# A nanobody against a gammaproteobacterial ATPase

Target, an ATPase from Gammaproteobacteria: MNNVMLDIETVGSGSNAAIVSIGAVFFDPLNGKLGDTFYAVINLKSAAYYGEIDAGTVMWWMKQSEEARAVFNDDKAVSLKDALTEFTTFMAKVPEFKNRYVWGNGCTFDNVIVGNAFKKARISQPWPYSGDRDVRTIVDLGRNILGTDPKYTMKREGVAHNALDDAIHQAKYVSEIYSQLKQPFVEVKA

Starting nanobody, numbered sequentially along the chain: QVQLQESGGGLVQAGGSLRLSCAASGSIDSDSVMGWYRQAPGKEREFVATISSKGTTFYADSVKGRFTISRDNAKNTVYLQMNSLKPEDTAVYYCAVISPIITESGELITYWGQGTQVTVSS

A model of the two together, with the target as the first chain:
């Protein structure tokens, strides 16, 4: 199992956005199995030291549920550097660096922002650039080729805008689209 | 630049115990991740356990409750205590040190040991 679905929550909107939580789950899109999970909350002071805060995003958070905003009051919050070091330890469950795949929704958001956070913390990114995968491309294939949209039709569990719960939801609907794409390539004997 | 030397492998009966150690020579970054991996004949190398510089651990499900990873930062040494060994644990065990240092290529540098054989007889 070498695919990781990554989801982040930020208080910014650009490529250098301040990260307040990282959620991740190992999954196998070919069989739909979920593996180990990762969840880290980053204290806002540390997040703001390494990344940019955007007023529009802050105002958006003020409109969210109390459950979604609980990330800002989590007493388990750590520094960005500690969260990234622990994420590296999590990614090391895949022995070979070149075989690590990280999915973002889209990867130009999650993967780029986390990658920039690694650079700012002066820590090497624990997956190769060739390992980036994009949820949005798979959703587009589902919609346009299969006529299916499990992103919206599949029951969401957990807390909306929680990075781990969102990552789990994304892994499930990507795997569902993979399952349906596999059917044209399965030989059926009478 | 970093060299890893595993020791403590061998032949043991099922239900027995072994303790693997791996000393890193040379300079390793204080934030390096250390781990143990294994490879059975005809199989791909698989994860066993990792430990961060702050002592956070992860274990493969197949070894949880039986294996314990630990490290001595002063000696740059990682340990794997293996209890209640099963024939399925038979493999070459590799230690690894994952450097957090940014390289010009952007590649993450992992240093691998040469491996030590663990054989669990029934």
């Amino acid at each position: 199992m070498n695919n990781v679905m990554l989801d982040i929550e930020t208080v910014g909107s650009g490529s250098n956005a301040a990260i307040v939580s990282i959620g991740a789950v190992f999954f196998d899109p070919l069989n739909g199995k979920l593996g180990d999970t990762f969840y880290a909350v980053i204290n806002l002071k540390s997040a703001a030291y390494y990344g940019e805060i955007d007023a529009g995003t802050v105002m958006w958070w003020m409109k969210q549920s109390e459950e979604a905003r609980a990330v800002f009051n989590d007493d388990k919050a750590v520094s960005l550097k500690d969260a990234l070091t622990e994420f590296t330890t999590f990614m090391a469950k895949v022995p070979e660096f070149k075989n690590r795949y990280v999915w973002g929704n889209g990867c130009t958001f999650d993967n780029v922002i986390v990658g920039n956070a690694f650079k700012k913390a002066r820590i090497s990114q624990p997956w190769p650039y060739s390992g980036d995968r994009d949820v949005r491309t798979i959703v587009d294939l589902g919609r346009n080729i299969l006529g299916t949209d499990p992103k919206y039709t599949m029951k969401r569990e957990g807390v909306a805008h929680n990075a781990l719960d969102d990552a789990i939801h994304q892994a499930k609907y990507v795997s569902e689209i993979y399952s349906q794409l596999k059917q044209p390539f399965v030989e059926v004997k009478a | 630049q970093v060299q890893l030397q595993e020791s403590g492998g061998g032949l043991v009966q099922a239900g027995g115990s072994l303790r693997l150690s791996c000393a890193a020579s040379g300079s390793i970054d204080s934030d390096s991740v250390m781990g143990w991996y294994r490879q059975a004949p005809g199989k791909e190398r698989e994860f066993v356990a990792t430990i961060s510089s702050k002592g956070t651990t992860f274990y493969a499900d197949s070894v949880k409750g039986r294996f314990t990873i630990s490290r001595d930062n002063a000696k740059n040494t990682v340990y794997l205590q293996m209890n209640s060994l099963k024939p399925e644990d038979t493999a070459v065990y590799y230690c690894a040190v994952i450097s957090p240092i940014i390289t010009e290529s952007g590649e993450l540098i992992t240093y691998w040991g040469q491996g030590t054989q663990v054989t669990v007889s029934s």

All structures and binding effects here come from computation, not from measurement.

## CDR3 and CDR2 along the target helix

Step 1 mutates the binder's Ile98 to Phe. This CDR3 isoleucine rests on Ala92 in a target helix. The mutation yields a far tighter predicted binder than the start and becomes the incumbent.

Phe98 still lies on Ala92, while the binder's Val33 and Thr50 gain contact with the target's Thr88 and Ala92, respectively. Further along CDR3, Glu107 leaves the target's Phe97 and Leu108 leaves its Ser124 and Pro126. Alanine's small side chain leaves room above the helix, which a broad aromatic ring probably fills better than isoleucine.

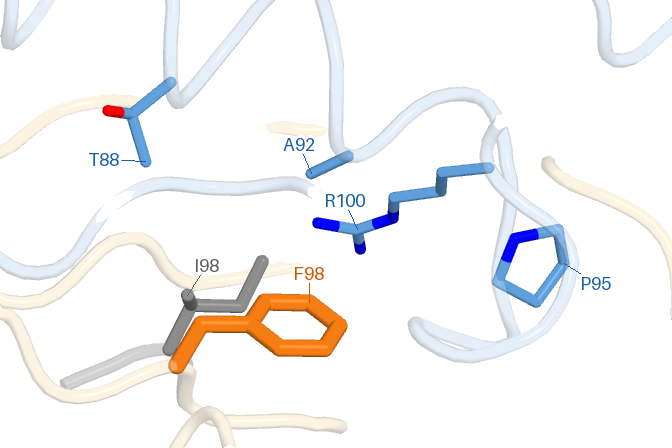
Ile98 to Phe near the target's Thr88, Ala92, Pro95 and Arg100, with the old side chain in gray, the new one in orange and target residues in blue. In every panel, a dashed line is a polar contact in that particular model; the text follows the consensus of the predictions, so the two can differ.

Step 2 combines Thr56 to Val in CDR2 with Pro100 to Leu and Ile102 to Pro in CDR3. Thr56 only grazes the target's Glu86 and Thr89, Pro100 makes a backbone hydrogen bond with its Ser124, and Ile102 lies along its loop from Arg122 to Ser124. With these mutations, the binder is expected to bind more avidly, and all three carry forward.

Val56 settles against Glu86, and Pro102 covers the same loop residues as before. Leu100 keeps the backbone bond and also reaches the target's Thr85, Thr88 and Ile123. Added nonpolar packing is a plausible reason for the gain, though no single mutation can claim it.

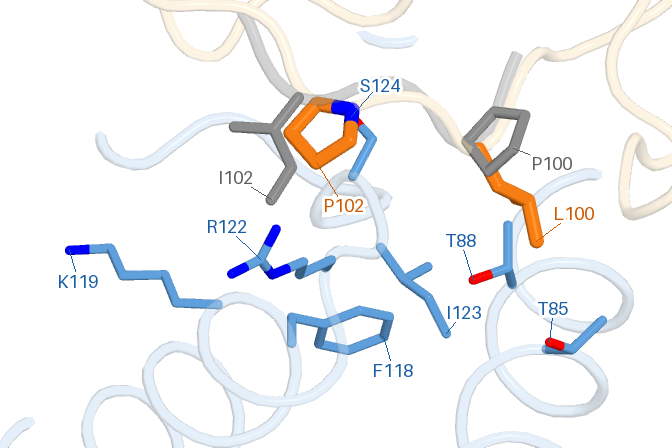
Ile102 to Pro and Pro100 to Leu, with the target's Thr85, Thr88, Arg122, Ile123 and Ser124.

Step 3 changes Val56 to Thr, Phe58 to Leu and Pro102 to Arg. Val56 touches the target's Glu86, Phe58 in CDR2 covers its Thr89 and Phe90, and Pro102 sits on its Arg122 to Ser124. With these in place, the predictions suggest about the same binding, so the incumbent stays.

Thr56 has no lasting contact, and Leu58 trades Phe90 for the target's Lys93. Arg102 extends to the target's Lys119 and hydrogen bonds to the backbone of Arg122 and Ile123. Gains at the loop may offset losses at the helix.

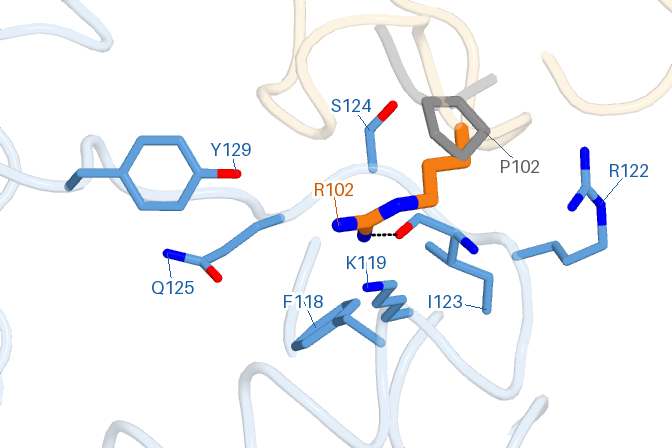
Pro102 to Arg, with the target's Lys119 and Arg122 to Gln125.

Step 4 pairs Thr50 to Ser in CDR2 with Leu108 to Gln in CDR3. Thr50 hydrogen bonds to the backbone of the target's Thr89 and touches its Ala92, while Leu108 leans on its Phe97. Introducing the pair raises the predicted affinity, making this the new incumbent.

Ser50 keeps the hydrogen bond but gives up Ala92, which the binder's framework Phe47 now touches. The binder's Phe58 reaches the target's Phe38, and the backbone of its Tyr59 bonds to the target's Lys93. Gln108 stays on Phe97 and adds a hydrogen bond to the target's Arg100. Dropping a methyl group may let CDR2 sit closer, and an amide suits a neighboring arginine, but the two effects are not separated.

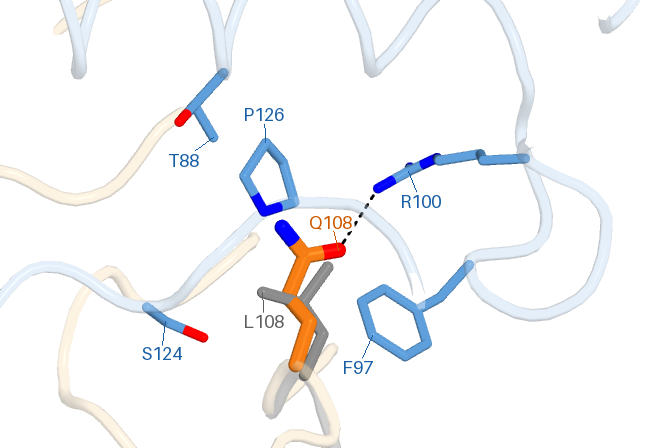
Leu108 to Gln, with the target's Phe97, Arg100, Ser124 and Pro126.

## Where the helix meets the Ser124 loop

Step 5 mutates Phe58 to Tyr, Leu100 to Ile and Pro102 to Thr. Phe58 spans the target's Phe38, Thr89, Phe90 and Lys93. Leu100 links the target's Thr85 and Thr88 to its Ile123, and Pro102 rests on its Arg122 and Ile123. The model has this combination weakening the interface greatly, and it is dropped.

Tyr58 loses Phe38 and Ile100 loses both threonines, although Thr102 forms new hydrogen bonds to the loop. A hydroxyl may fit poorly among the target's phenylalanines, but this step alone cannot assign the blame.

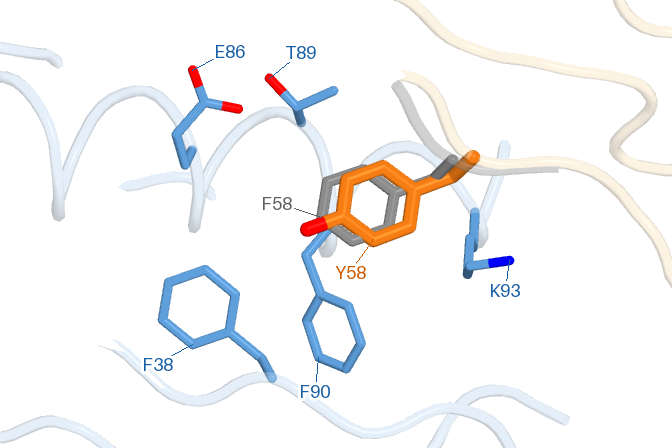
Phe58 to Tyr, with the target's Phe38, Thr89, Phe90 and Lys93.

Step 6 changes Ile101 to His, at a CDR3 position that only brushes the target's Ser124. Applied to the incumbent, it yields a binder predicted to be equivalent and is not kept. His101 is just as marginal to Ser124, so this side chain probably contributes little.

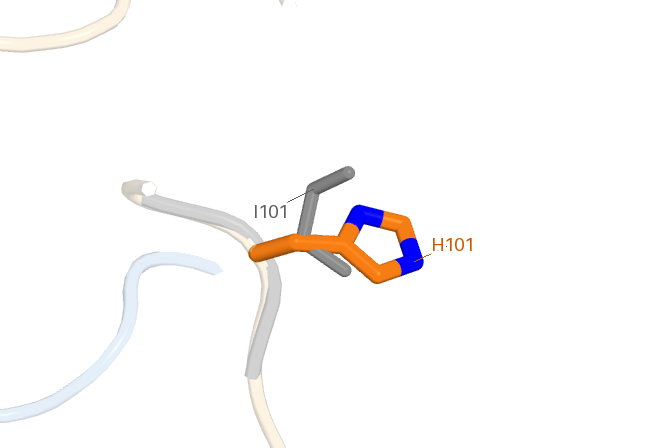
Ile101 to His, with no target residue near enough to draw.

Step 7 makes Leu100 to Ile on its own. The leucine touches the target's Thr85, Thr88 and Ile123, and its backbone bonds with Ser124. With isoleucine, the binder is expected to bind much as before, and the incumbent stands.

Ile100 keeps Ile123 and the backbone bond but lets go of the threonines, so those contacts appear dispensable. The drop in step 5 therefore probably involves Tyr58, Thr102 or the combination.

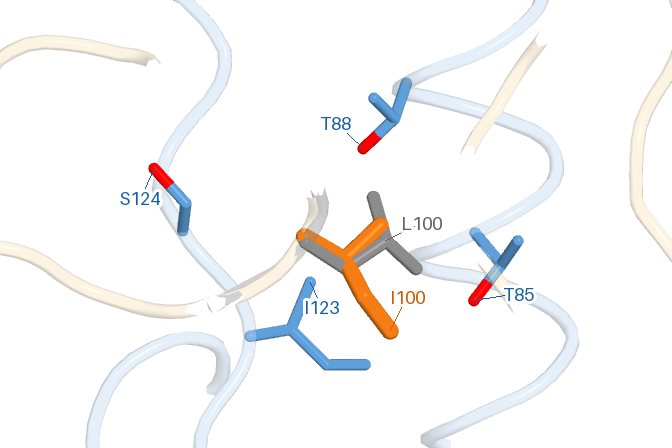
Leu100 to Ile, with the target's Thr85, Thr88, Ile123 and Ser124.

## CDR1 and CDR2 around the target's Thr89

Step 8 mutates Val33 to Asn. This CDR1 valine nestles against the target's Thr88 and Thr89. With asparagine in place, the predictions point to far worse binding, and the mutation is discarded.

Asn33 hydrogen bonds to Thr89 and to the backbone of the target's Thr85, but no longer touches Thr88. The binder's Phe58, Leu100 and Trp112 also lose contact with the target's Phe38, Thr85 and Pro95, respectively. Burying an amide means stripping away its water, and the new bonds probably repay neither that cost nor the disturbed packing.

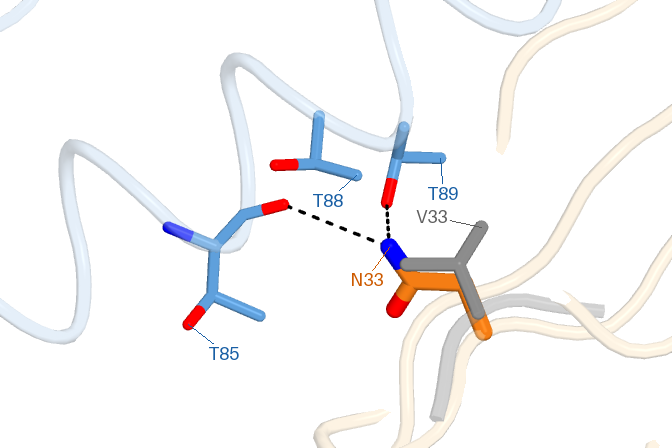
Val33 to Asn, with the target's Thr85, Thr88 and Thr89.

Step 9 combines Phe58 to Asp, Tyr59 to Ser and Pro102 to Ile. Phe58 occupies the target's patch of Phe38, Thr89, Phe90 and Lys93, the Tyr59 backbone bonds to Lys93, and Pro102 touches the target's Arg122 and Ile123. Introducing these mutations lowers the predicted affinity, so none is kept.

Asp58 forms a salt bridge with Lys93 but abandons the rest of the patch. Ser59 makes no stable contact, and the binder's Ser50 loses its bond to Thr89. Ile102 still covers the loop, which suggests that the trouble lies in CDR2, where an ion pair may be a poor substitute for aromatic packing.

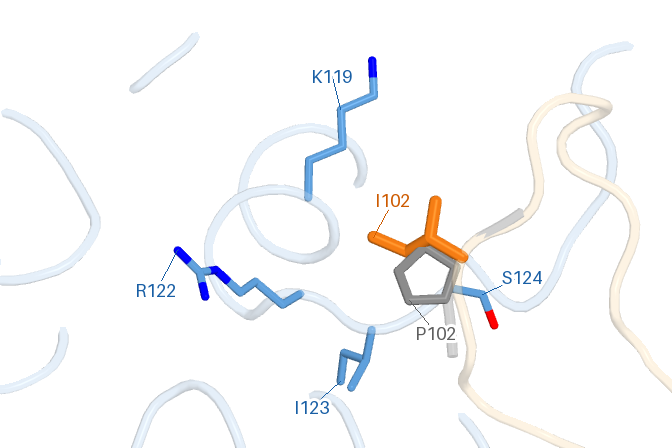
Pro102 to Ile, with the target's Lys119, Arg122, Ile123 and Ser124.

Step 10 changes Ile51 to Ser, at a CDR2 position that scarcely reaches the target's Thr89. In the model, this leaves the interface intact, and the incumbent is retained. Ser51 is equally remote, consistent with a side chain that has little direct role in binding.

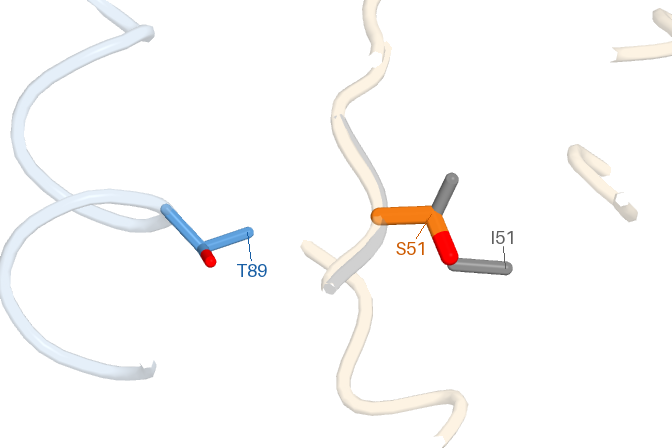
Ile51 to Ser, with the target's Thr89.

## The CDR3 rim and its neighbors

Step 11 mutates Pro102, which lies on the target's Arg122 and Ile123, to Met. This yields a predicted binder on a par with the incumbent and is not carried forward. Met102 keeps those contacts and stretches to the target's Lys119, while the binder's Phe58 slips off Lys93. Neither proline's rigidity nor extra reach seems decisive here.

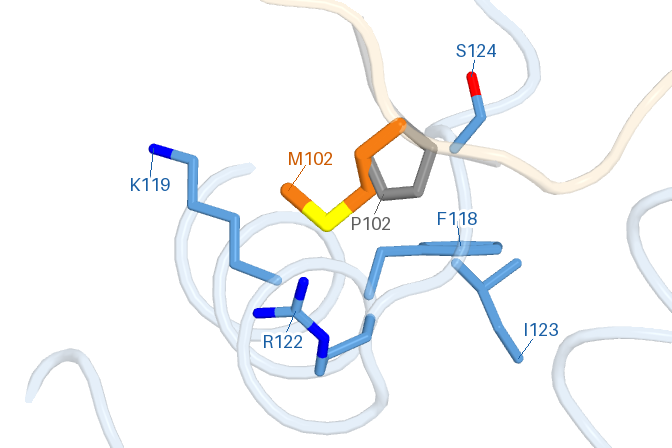
Pro102 to Met, with the target's Lys119, Arg122, Ile123 and Ser124.

Step 12 combines Ser50 to Thr, Phe98 to Ile and Pro102 to Arg. Ser50 bonds to the backbone of the target's Thr89, Phe98 covers its Ala92, and Pro102 meets its Arg122 and Ile123. With these mutations, the binder is expected to bind less avidly, and the incumbent holds.

Thr50 keeps the bond and Arg102 spreads along the loop, but Ile98 hardly reaches the helix. The binder's Val33 leaves the target's Thr88, Phe47 leaves Ala92, and Tyr59 loses its bond to Lys93. Given step 1, removing the ring at position 98 is the likeliest cause, though Thr50 may share in it.

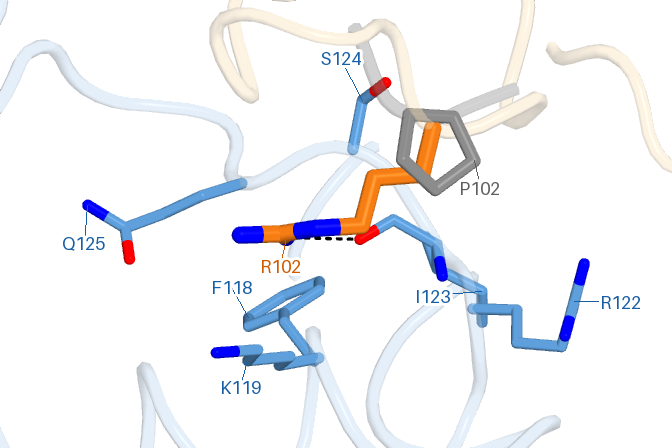
Pro102 to Arg, with the target's Phe118, Lys119 and Arg122 to Gln125.

Step 13 shortens Glu107 to Asp, at a CDR3 position that touches the target's Phe97. The predictions suggest unchanged binding, so glutamate stays. Asp107 touches Phe97 too, and side-chain length seems to matter little.

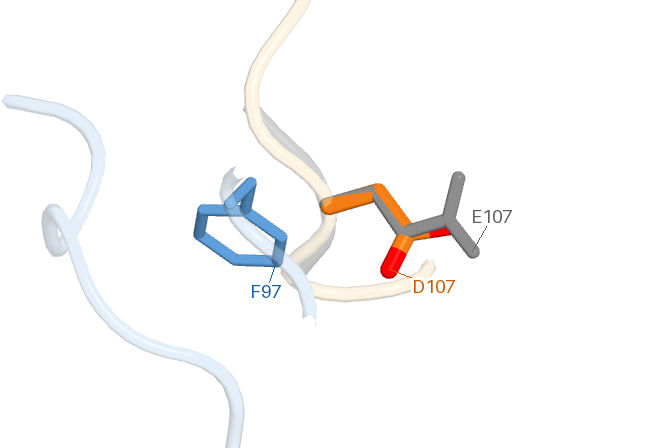
Glu107 to Asp, with the target's Phe97.

Step 14 mutates Ser52 to His, Ile101 to Met and Pro102 to Gly. Ser52 in CDR2 sits against the target's Thr89, Ile101 skims its Ser124, and Pro102 rests on its Arg122 and Ile123. Introducing the three sharply lowers the predicted affinity, and they are set aside.

His52 touches the target's Thr85 instead of Thr89, and neither Met101 nor Gly102 holds a contact. The binder's Lys54 loses its salt bridge to the target's Asp82, and Tyr59 loses its bond to Lys93. A bulky ring may displace CDR2, while glycine removes packing and may loosen CDR3. Either could explain the drop.

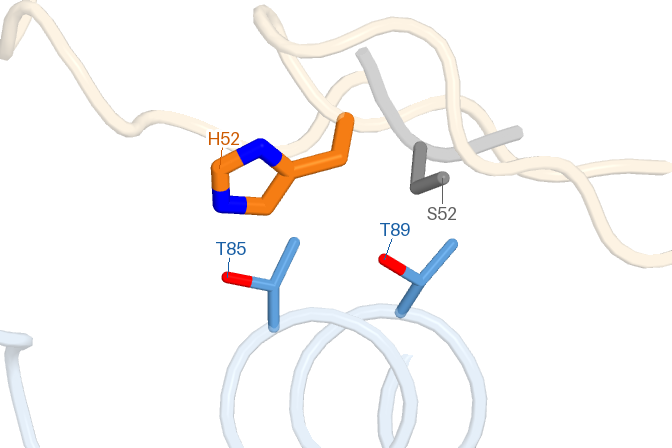
Ser52 to His, with the target's Thr85 and Thr89.

Step 15 pairs Pro102 to Glu with Glu107 to Arg. The proline touches the target's Arg122 and Ile123, and the glutamate touches its Phe97. The model finds the interface about as strong as before, and the incumbent remains. Both new residues keep those partners, and neither forms a salt bridge, suggesting that charge matters little at these sites.

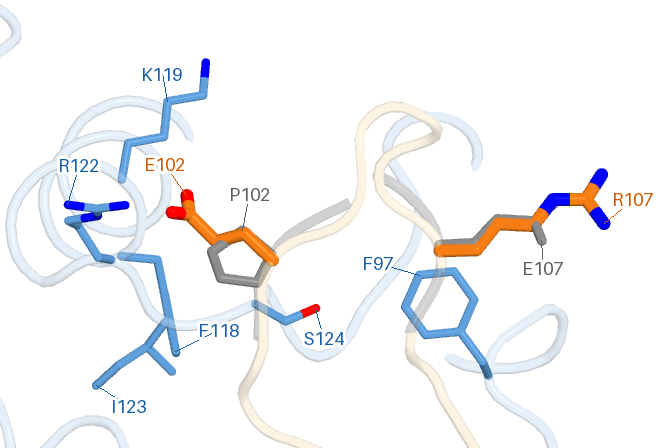
Pro102 to Glu and Glu107 to Arg, with the target's Phe97, Arg122 and Ile123.

## CDR2 and CDR3 near the target's Thr85

Step 16 combines Ile51 to Phe, Leu100 to Val and Glu107 to Ile. Ile51 is barely in reach of the target's Thr89, Leu100 contacts its Thr85, Thr88, Ile123 and Ser124, and Glu107 touches its Phe97. Together, the mutations yield a far looser predicted binder and are not adopted.

Phe51 remains marginal and Ile107 stays on Phe97. Val100 loses the threonines, as Ile100 does harmlessly in step 7, so these local contacts do not explain the drop. However, the binder's Phe47, Ser50 and Val56 lose the target's Ala92, Thr89 and Glu86, respectively. The larger residue at position 51 may distort CDR2, though it is not tested alone.

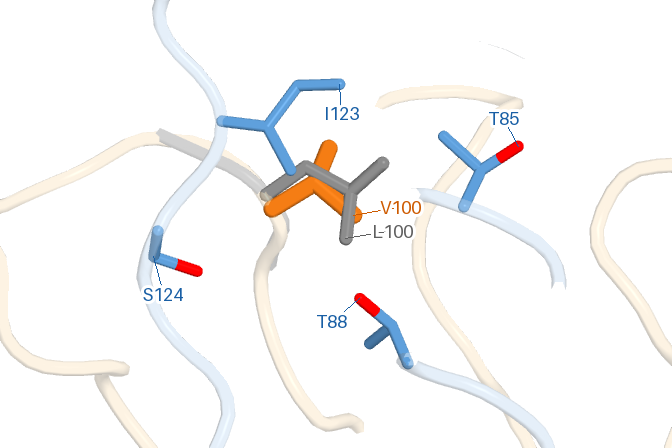
Leu100 to Val, with the target's Thr85, Thr88, Ile123 and Ser124.

Step 17 changes Ser52 to Asn and Lys54 to Gly, both in CDR2. Ser52 touches the target's Thr89, and Lys54 forms a salt bridge with its Asp82. With this pair, the binder is expected to bind about as before, so the incumbent is unchanged.

Asn52 keeps Thr89 and adds the target's Thr85, while Gly54 makes no lasting contact. The salt bridge is probably worth little, unless Asn52 compensates for its loss.

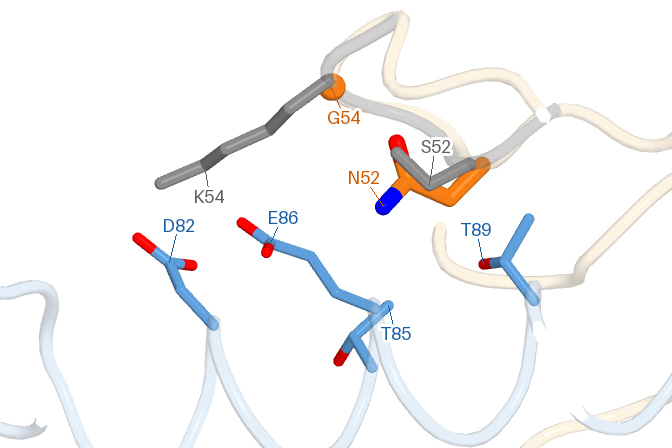
Ser52 to Asn and Lys54 to Gly, with the target's Asp82, Thr85, Glu86 and Thr89.

## What this target wants from a binder

The best design is the incumbent from step 4, which carries Thr50 to Ser, Thr56 to Val, Ile98 to Phe, Pro100 to Leu, Ile102 to Pro and Leu108 to Gln. It is predicted to bind far better than the start, through a confidently modelled interface.

Final sequence: QVQLQESGGGLVQAGGSLRLSCAASGSIDSDSVMGWYRQAPGKEREFVASISSKGVTFYADSVKGRFTISRDNAKNTVYLQMNSLKPEDTAVYYCAVFSLIPTESGEQITYWGQGTQVTVSS

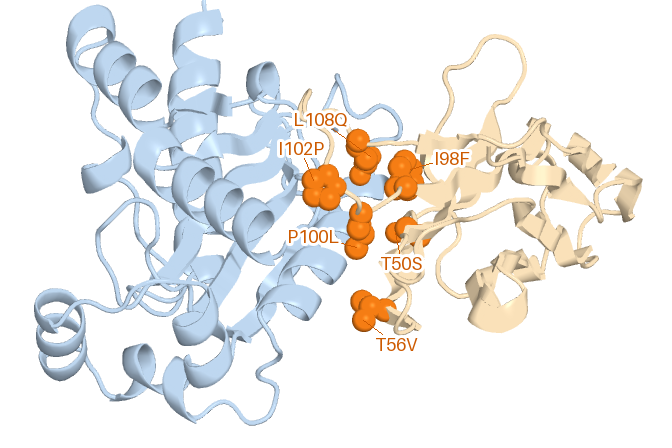
The whole final complex, with the target in pale blue, the binder in pale orange and side chains that differ from the start as orange spheres.

The predictions favor close, largely nonpolar packing on the target helix around Thr88, Thr89 and Ala92. The clearest preferences, each shown by a single mutation, are for an aromatic ring at binder position 98 and a small hydrophobic residue at 33. Evidence from combinations favors Phe58 against the target's Phe38 and Phe90, a small hydroxyl residue at 50 for the Thr89 backbone, and Gln108 beside the target's Phe97 and Arg100. Val56 also arrives as part of a predicted gain. The framework's Tyr37, Phe47 and Trp112 cover the target's Ala92, Lys93 and Pro95, but are never varied.

At the target's Ser124 loop, the predictions accept leucine or isoleucine at binder position 100, both touching Ile123 and keeping the backbone bond to Ser124. Binder positions 101, 102 and 107 tolerate varied side chains, and the salt bridge from Lys54 appears optional.

The predictions argue against asparagine at binder position 33 and a return to isoleucine at 98. Less certainly, they disfavor tyrosine or aspartate at 58, bulky rings at 51 or 52, and glycine at 102. Above all, they warn against trading a snug fit on the helix for extra hydrogen bonds or salt bridges.